# Side-chain preferences of a nanobody modelled against TraR

A lone phenylalanine is the only aromatic residue in the helical site considered here, on the conjugal transfer protein TraR from Micromonosporaceae. Leucines, threonines and glutamines make up much of the remaining surface, along with a few charged residues.

Target sequence: MLSRQDQLDALRAVLEEQFQRQTEELTELTVYSGDPERNGYDPHEIATRIATTRQTLAETTQALQRMAEGTYGRCEECQADIPVERLEIRPQARYCVACQRVRSA

Starting nanobody (VHH): QVQLVESGGGLVQAGGSLRLSCAASGSVSSIEIMGWYRQAPGKQRELVAAISPDGWTSYADSVKGRFTISRDNAKNTVYLQMNSLKPGDTAVYYCNLLASGGGILGAYWGQGTQVTVSS

The two are predicted to dock like this:
Amino acid sequence: MLSRQDQLDALRAVLEEQFQRQTEELTELTVYSGDPERNGYDPHEIATRIATTRQTLAETTQALQRMAEGTYGRCEECQADIPVERLEIRPQARYCVACQRVRSA
Amino acid sequence: QVQLVESGGGLVQAGGSLRLSCAASGSVSSIEIMGWYRQAPGKQRELVAAISPDGWTSYADSVKGRFTISRDNAKNTVYLQMNSLKPGDTAVYYCNLLASGGGILGAYWGQGTQVTVSS
């Protein structure tokens, strides 16, 4: 049985892989959007993907920063532990389910 | 309107070390990702290392544990310390900068610097 800290350490590797993938994707999209010879290019679609990837990359980086600070996995609103099951689905989560529902309402 | 100048490449024996640097000049409003790509003859360009504004780093599997990326924000400069070099690291290394002005992200590239690792 893995401890909570072991489970959180495993999620660091997931976030590190996401950071690398998102960085590569953002760079490729940015190069593609600036290429004057591109074919089949939809500027609105590419701009949307760039904006989305920039936001997702920021969330990934912020989660990794919380790991470096020792606060990862703690709800930023109520300070309770975020369930590992929630973090396994969304490693970037900042809030427990209850606090996320209040913010989304 | 951003210029990137790489330096530090050259010829080195296998097992040796090199430190690449890349200084950004010109009008830069917000630097986001800085990184290094490389391209060997007959191969596609690949991402070697990247570093975020907050200092988080990423590395290609082939260089993990041997290469270290760092940045000096006061000088708008990114570095790549390359240790334990292998002949397979032979490539042209390109500095890359993702920077925004007015909310629009642009990609900027250096001219490339040759790294040659002899056995």
């Amino acid at each position: 049985m893995l401890s909570r800290q072991d489970q959180l350490d495993a999620l660091r590797a997931v976030l590190e892989e996401q950071f690398q993938r998102q960085t590569e994707e953002l760079t490729e999209l940015t190069v593609y959007s600036g290429d004057p010879e591109r074919n089949g290019y939809d500027p609105h679609e590419i701009a949307t993907r760039i904006a989305t990837t920039r936001q997702t990359l920021a969330e990934t980086t912020q989660a990794l920063q919380r790991m470096a600070e020792g606060t990862y996995g703690r709800c930023e609103e109520c300070q309770a532990d975020i369930p590992v099951e929630r973090l396994e689905i969304r490693p970037q989560a900042r809030y427990c389910v209850a606090c996320q529902r209040v913010r989304s309402a | 309107q951003v210029q990137l100048v790489e330096s530090g490449g050259g010829l080195v024996q296998a097992g040796g070390s090199l430190r690449l640097s890349c200084a950004a000049s010109g009008s830069v409003s917000s630097i986001e990702i800085m990184g290094w790509y490389r391209q060997a003859p007959g191969k596609q360009r690949e991402l070697v290392a990247a570093i975020s504004p907050d200092g988080w780093t990423s590395y290609a599997d082939s260089v993990k544990g041997r290469f270290t990326i760092s940045r000096d924000n006061a000088k708008n400069t990114v570095y790549l310390q390359m240790n334990s070099l292998k002949p397979g690291d032979t490539a042209v290394y390109y500095c890359n900068l993702l920077a925004s002005g007015g909310g629009i992200l642009g990609a900027y590239w250096g001219q490339g610097t040759q790294v040659t690792v002899s056995s």

Nothing here is measured: all structures and effects on binding are computed predictions. Residues are numbered sequentially along each chain, without an antibody numbering scheme. Each mutant is compared with the baseline, the best design up to that point.

## 1. I33Y + D54N + Y59H

In the starting binder, Ile33 in CDR1 rests against target Leu57. In CDR2, Asp54 grazes target Thr61 and Gln65, and Tyr59 grazes Gln20. Given these three mutations, the binder will likely bind the target better, and the mutant becomes the baseline.

Tyr33 reaches target Leu26 as well as Leu57, while Asn54 and His59 remain peripheral. The ring may cover more of the hydrophobic surface, but its contribution cannot be separated from those of the other mutations.

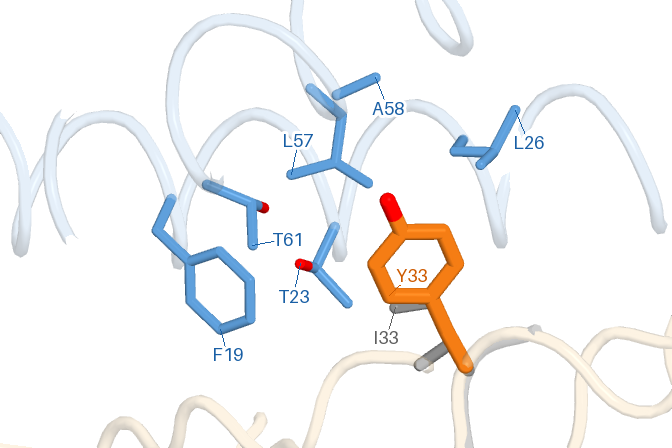
I33Y, with the old side chain in gray, the new one in orange, and target residues including Phe19, Leu26 and Leu57 in blue. Throughout, dashed lines are the polar contacts of just the one model drawn; the text goes by what most predictions agree on, which may be fewer bonds.

## 2. E32W

Binder Glu32, in CDR1, forms a salt bridge with target Arg54. Here E32W sharply lowers predicted binding, and the baseline stands.

The mutant cannot be placed reliably on the target. Tryptophan removes the negative charge facing the arginine and adds considerable bulk, and either change could be responsible.

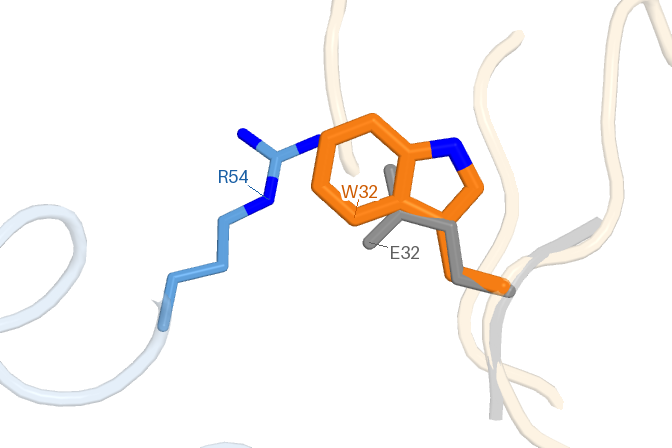
E32W beside target Arg54, overlaid on the baseline pose.

## 3. L98H

Leu98, in the binder's CDR3, lies against target Leu26 and Thr27. Mutant L98H behaves in the prediction as a severely compromised binder and is dropped.

No dependable pose emerges. A polar, flat imidazole is probably a poor substitute for a branched hydrocarbon that fits against a target leucine.

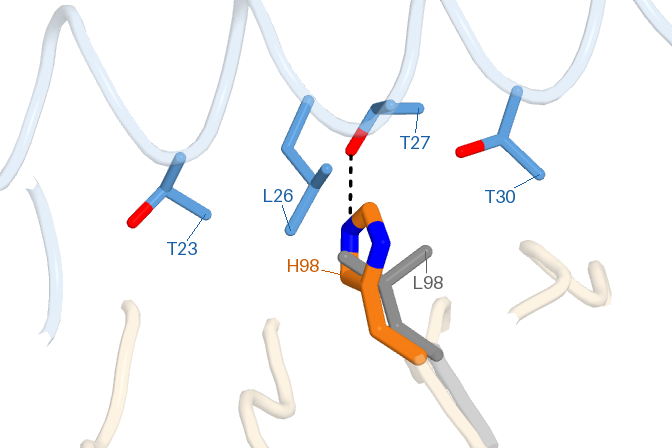
L98H with target Thr23, Leu26, Thr27 and Thr30.

## 4. Y33E

Binder Tyr33 covers target Leu26 and Leu57. All told, the Y33E mutant is predicted to bind far more weakly, so tyrosine stays.

Its position on the target is too uncertain for contacts to be assigned. Burying a carboxylate between leucines would strip it of water without supplying a countercharge, which plausibly accounts for the loss.

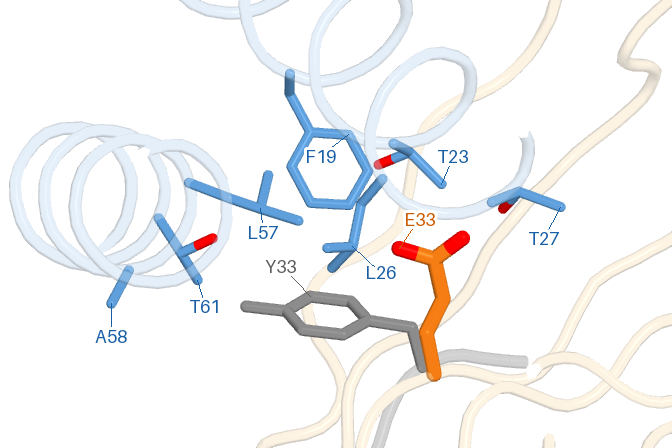
Y33E overlaid on the baseline pose, among target residues including Phe19, Leu26 and Leu57.

## 5. S52A

Ser52, in the binder's CDR2, sits against target Phe19. The net prediction for S52A is improved binding, and the mutation joins the baseline.

Ala52 keeps the Phe19 contact and adds target Thr61. Elsewhere, binder framework residue Leu47 gains a backbone hydrogen bond to target Glu24. Removing the hydroxyl probably suits a small, largely nonpolar space beside the aromatic ring.

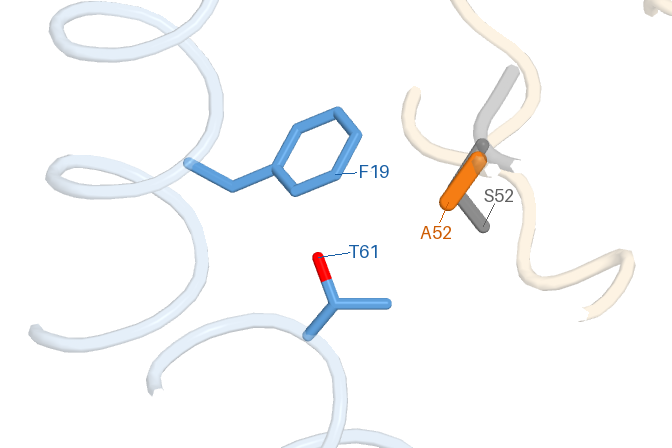
S52A with target Phe19 and Thr61.

## 6. G106A

Binder Gly106, in CDR3, only brushes target Thr30. If the binder is given G106A, it will likely bind about as well as before, and the mutation is not adopted.

Ala106 is just as loosely associated with Thr30, although binder Tyr37 picks up packing against target Thr27. The added methyl group seems to find little to engage or obstruct.

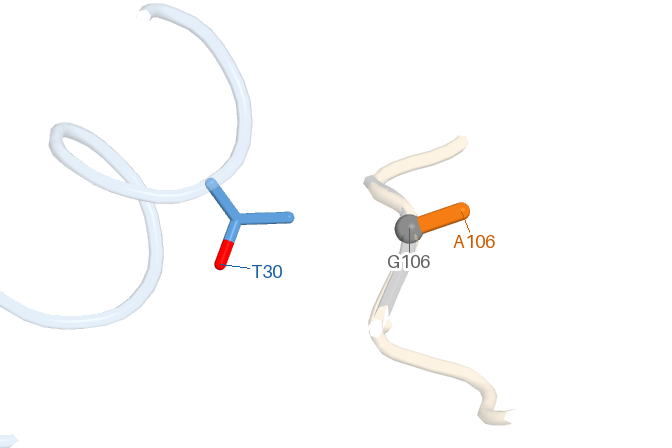
G106A next to target Thr30.

## 7. E32D

This mutation shortens binder Glu32, the salt-bridge partner of target Arg54, by one methylene. Here E32D greatly reduces computed binding, and glutamate is retained.

Asp32 still pairs with Arg54, and binder Tyr33 even gains contact with target Phe19, so the contacts do not explain the drop. One possibility is that the bridge needs glutamate's reach to form without strain. Negative charge alone appears insufficient.

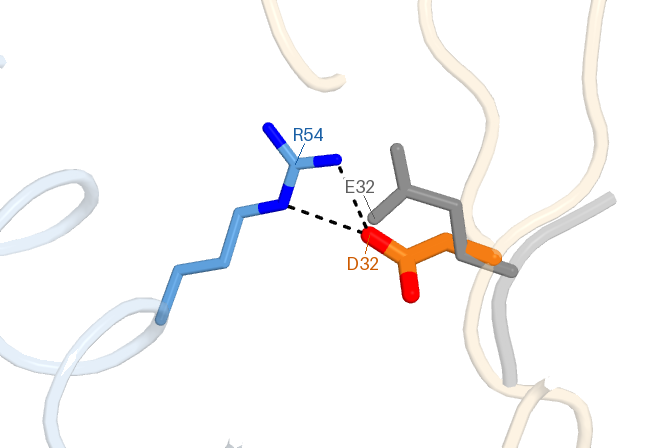
E32D facing target Arg54.

## 8. E32S + Y33L + L105G

In the baseline, binder Glu32 pairs with target Arg54, Tyr33 contacts Leu26 and Leu57, and Leu105 in CDR3 lies on Leu26 and Arg54. The triple mutant is modelled as a much poorer binder and is discarded.

It has no trustworthy placement. The mutations remove a charge, a ring and an entire hydrophobic side chain from the same part of the interface. Any of these losses could matter, and their shares are unknown.

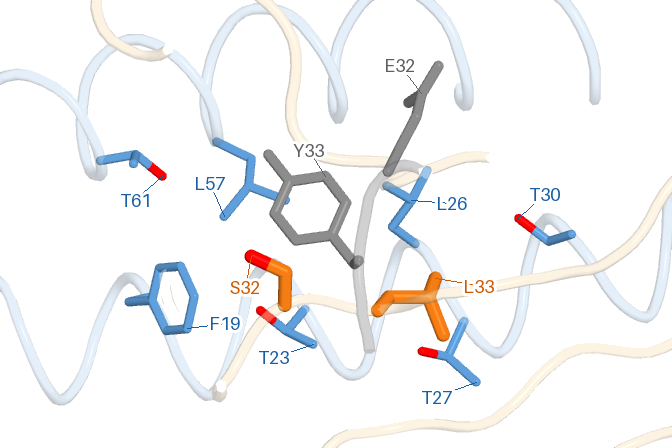
Y33L and E32S, with target residues including Leu26, Thr30 and Leu57.

## 9. N96T

Binder Asn96, at the base of CDR3, makes only marginal contact with target Thr27. Overall, the N96T mutant is expected to bind more weakly, leaving the baseline unchanged.

Thr96 has no stable contact with the target. Binder Tyr33 leaves target Leu26, and the hydrogen bonds from binder Tyr37 to Thr27 and from Leu47 to Glu24 disappear, although His59 gains a backbone hydrogen bond to target Gln20. Asn96 may act indirectly, supporting its neighbours in a way that β-branched threonine cannot.

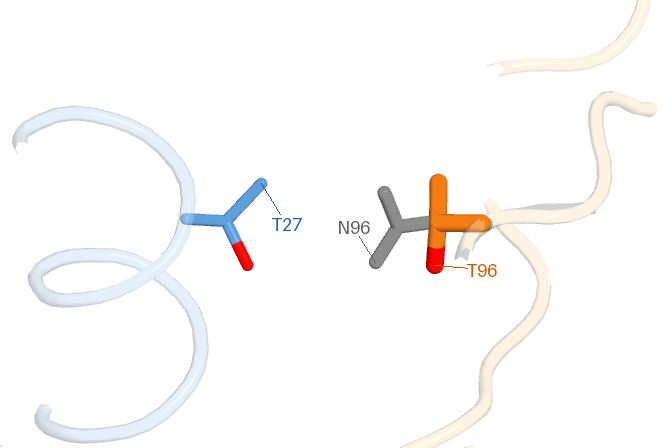
N96T near target Thr27.

## 10. Y33V

Valine replaces the binder ring that spans target Leu26 and Leu57. The bottom line on Y33V is poorer predicted binding, and Tyr33 remains.

Val33 merely skims target Thr23 and Leu57. In this background, it is probably too short to fill the space that tyrosine occupies, despite being nonpolar.

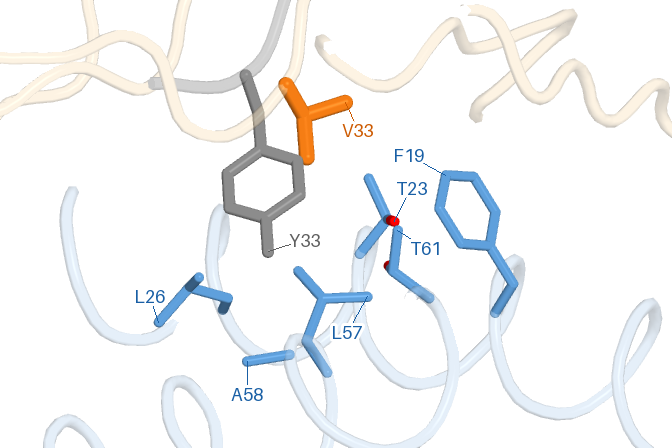
Y33V among target residues including Thr23, Leu26 and Leu57.

## 11. V28I + Y33V + W56Y

Binder Val28, in CDR1, has no persistent target contact. Tyr33 touches target Leu26 and Leu57, and Trp56 in CDR2 lies over Phe19 and Leu64. With these mutations, the binder will likely bind much as the baseline does, and none is carried forward.

Ile28 stays out of the interface, Val33 settles on target Thr23, and Tyr56 keeps both of tryptophan's partners. Binder His59 gains a backbone hydrogen bond to target Gln20, while Leu47 loses its bond to Glu24. Since Y33V alone is unfavorable, the other mutations apparently compensate, with W56Y the likelier candidate given its location.

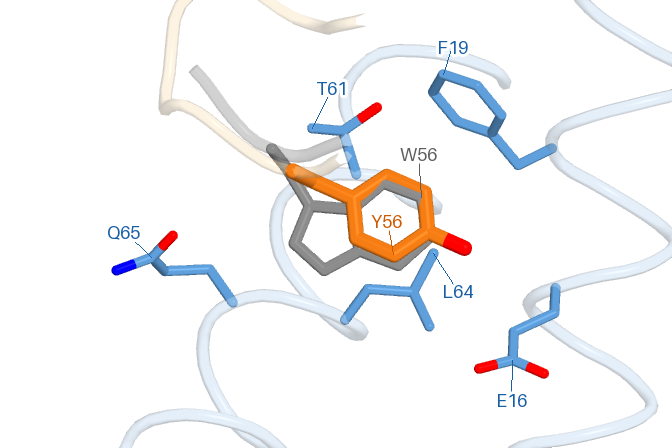
W56Y with target residues including Phe19, Leu64 and Gln65.

## 12. W56I

Binder Trp56, which contacts target Phe19 and Leu64, now changes alone. Here W56I raises predicted binding and enters the baseline.

Ile56 keeps both contacts and adds target Gln65. Nearby, binder Asn54 now packs against Gln65 and hydrogen-bonds to the backbone of target Thr61. Binder Tyr33 exchanges target Leu26 for Phe19, which Ala52 no longer contacts. A smaller side chain at position 56 may let CDR2 settle closer to the helix.

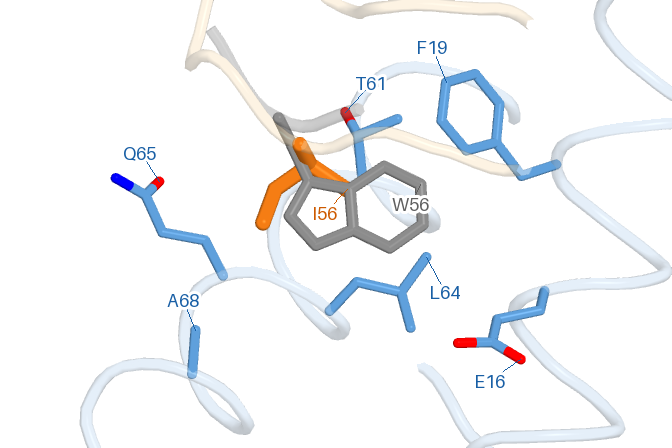
W56I with target residues including Phe19, Thr61, Leu64 and Gln65.

## 13. I56Q

Binder Ile56 sits against target Phe19, Leu64 and Gln65. Mutant I56Q behaves in the model as a binder roughly equivalent to the baseline, which keeps isoleucine.

Gln56 retains Leu64 and Gln65 but gives up Phe19, which binder Ala52 touches again. Tolerance of a polar amide suggests that isoleucine's advantage over tryptophan comes more from reduced bulk than from hydrophobic character.

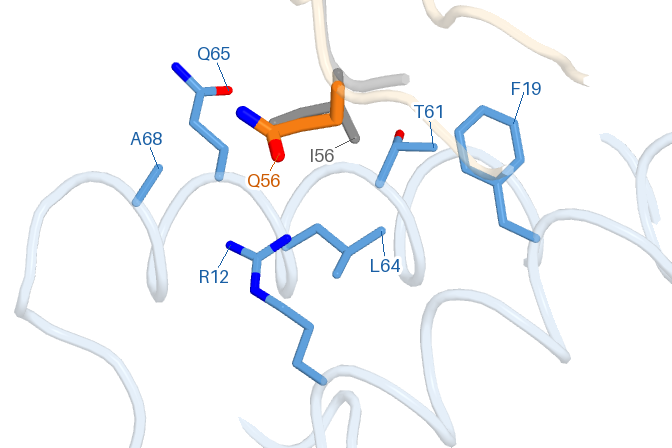
I56Q with target residues including Phe19, Leu64 and Gln65.

## 14. N54R + T57Y + L98S

Binder Asn54 hydrogen-bonds to target Gln65 and the Thr61 backbone. Binder Thr57, also in CDR2, grazes target Phe19, and Leu98 rests on Leu26 and Thr27. Taken together, the mutations are predicted to weaken binding greatly and are not kept.

The modelled complex is too uncertain to interpret. Losing the leucine is a plausible cause, given the L98H result, but arginine may also be unable to reproduce asparagine's short-range hydrogen bonds.

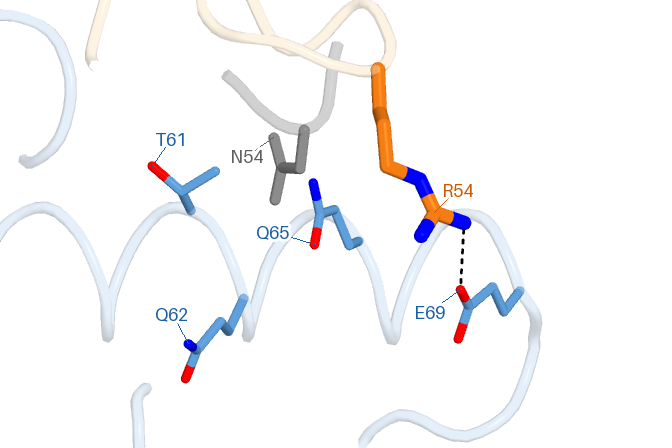
N54R with target Thr61, Gln62, Gln65 and Glu69.

## 15. S58T

Ser58, in the binder's CDR2, contacts target Phe19 and Gln20 and hydrogen-bonds to the latter. The computed result for S58T is essentially unaffected binding, so serine stays.

Thr58 preserves all these interactions, and binder His59 adds a backbone hydrogen bond to Gln20. The shared hydroxyl probably does the same job in both residues, with room for an extra methyl group.

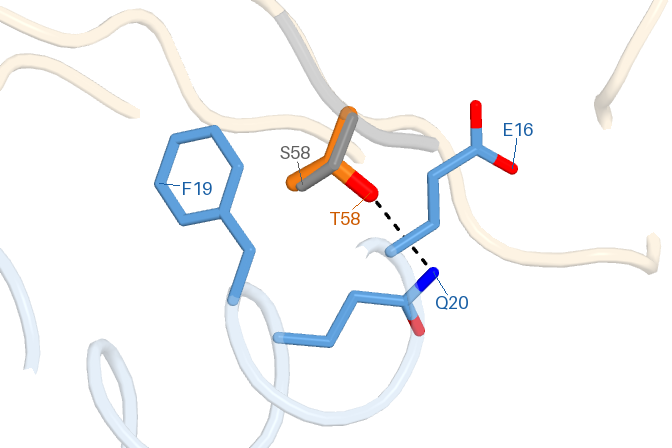
S58T with target Glu16, Phe19 and Gln20.

## 16. N54Y + S58A + L98S

Binder Asn54 hydrogen-bonds to target Thr61 and Gln65, Ser58 does so to Gln20, and Leu98 lies against Leu26 and Thr27. If the binder receives all three mutations, it will likely bind far worse, and the baseline holds.

The pose shifts. Tyr54 contacts target Gln65, Ala68 and Glu69, hydrogen-bonding to the last, and binder Tyr33 gains a hydrogen bond to Thr61. However, Ala58 keeps only its packing, and Ser98 disengages. Binder Glu32 also loses its salt bridge to target Arg54, and Tyr37 its hydrogen bond to Thr27. New contacts at one edge apparently cannot repay losses across the site, though no single mutation can be blamed.

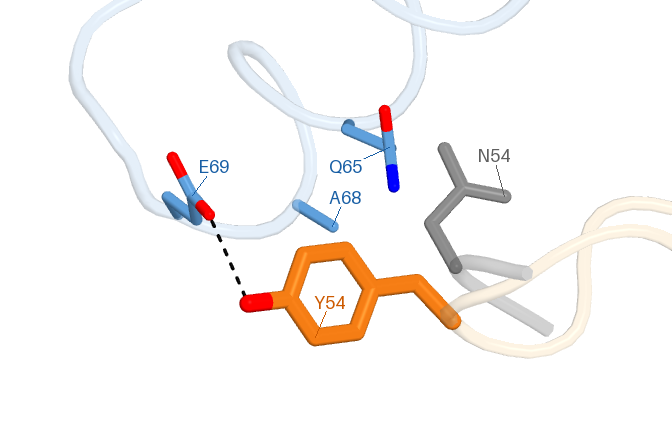
N54Y with target Gln65, Ala68 and Glu69, the baseline binder overlaid on the mutant's pose.

## 17. Y33F + A50G + L98F

Binder Tyr33 contacts target Phe19 and Leu57, Ala50 in CDR2 also meets Phe19, and Leu98 covers Leu26 and Thr27. This mutant is predicted to be a heavily impaired binder and is set aside.

No reliable binding arrangement is found. Phenylalanine at position 98 may be too bulky despite being hydrophobic, but the lost hydroxyl at 33 and the lost methyl at 50 could also contribute.

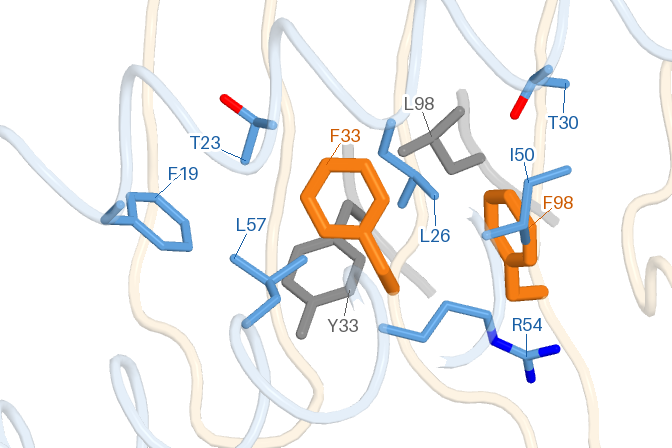
Y33F and L98F, with target residues including Phe19, Leu26 and Leu57.

## 18. A50P + A52T + S58R

Three small CDR2 residues change: Ala50 touches target Phe19, Ala52 touches Thr61, and Ser58 engages Phe19 and Gln20. Here the combination lowers modelled binding and is not adopted.

Each replacement gains a target partner: Thr23 for Pro50, Phe19 for Thr52 and Glu16 for Arg58. Yet binder Asn54 loses its hydrogen bond to target Thr61 and its packing against Gln65, and Leu47 loses its bond to Glu24. The larger residues may prop the binder away from its closest fit.

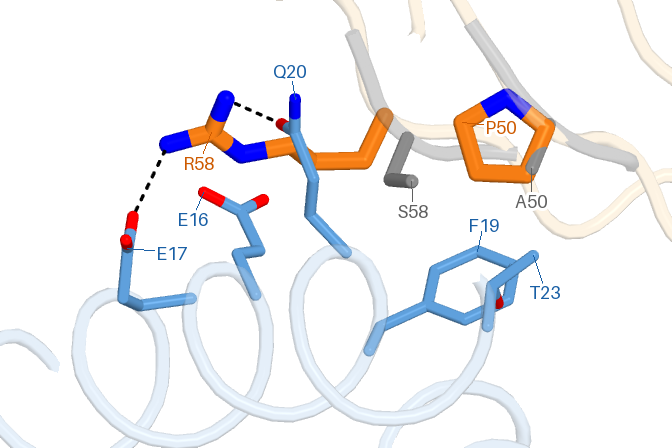
S58R and A50P, with target residues including Glu16, Phe19, Gln20 and Thr23.

## 19. Y33I + N54P + H59Y

Binder Tyr33 lies on target Phe19 and Leu57, Asn54 hydrogen-bonds to Thr61 and Gln65, and His59 lightly touches Gln20. All told, this mutant is expected to bind more weakly, and the baseline is retained.

Ile33 contacts target Thr23 and Leu57, while Tyr59 remains marginal. Pro54 still touches Gln65 but forms neither hydrogen bond. Binder Ala52 moves from target Thr61 to Phe19, and Ile56 does the reverse. Loss of the ring at 33 and the amide at 54 may both contribute.

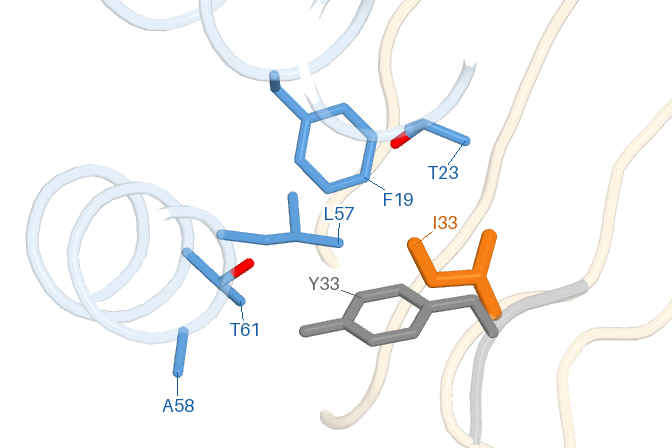
Y33I with target residues including Phe19, Thr23 and Leu57.

## The final design and what the target favors

The best design is mutant 12, which carries I33Y + S52A + D54N + W56I + Y59H. It is predicted to bind far better than the starting nanobody, and its interface is modelled with confidence.

Final sequence: QVQLVESGGGLVQAGGSLRLSCAASGSVSSIEYMGWYRQAPGKQRELVAAIAPNGITSHADSVKGRFTISRDNAKNTVYLQMNSLKPGDTAVYYCNLLASGGGILGAYWGQGTQVTVSS

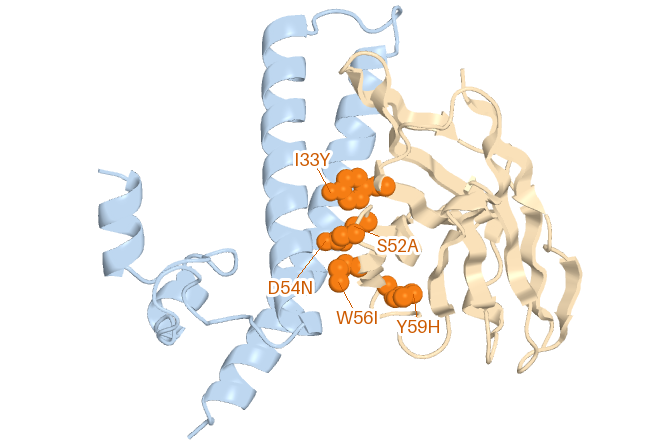
The final complex, with the target in pale blue, the binder in pale orange and side chains that differ from the start as orange spheres.

The predictions most clearly favor glutamate at binder position 32 to pair with target Arg54, leucine at 98 against Leu26 and Thr27, and tyrosine at 33 against Phe19 and Leu57. Every single substitution of these residues lowers predicted binding, although valine at 33 is tolerated in one combination.

In CDR2, the predictions favor compact side chains: alanine at 52, isoleucine or glutamine over tryptophan at 56, and serine or threonine at 58 to hydrogen-bond with target Gln20. Binder Ala50 against target Phe19 and binder Asn54 against Thr61 and Gln65 fit this pattern, but neither is tested alone.

Several unvaried binder residues complete the modelled interface. In CDR3, Leu105 covers target Leu26 and Arg54, and Ala107 meets Thr30. In the framework, Tyr37 hydrogen-bonds to target Thr27, Leu47 lies along Gln20, Thr23 and Glu24, Lys64 pairs with Glu16, and Trp109 rests on Thr27 and Val31.

The predictions argue against shortening or removing the binder's acid at 32, placing a negative charge at 33, replacing Leu98, exchanging Asn96 for threonine, or enlarging several small CDR2 residues at once. They favor a close fit that preserves the existing salt bridge and hydrogen bonds over extra contacts gained at their expense.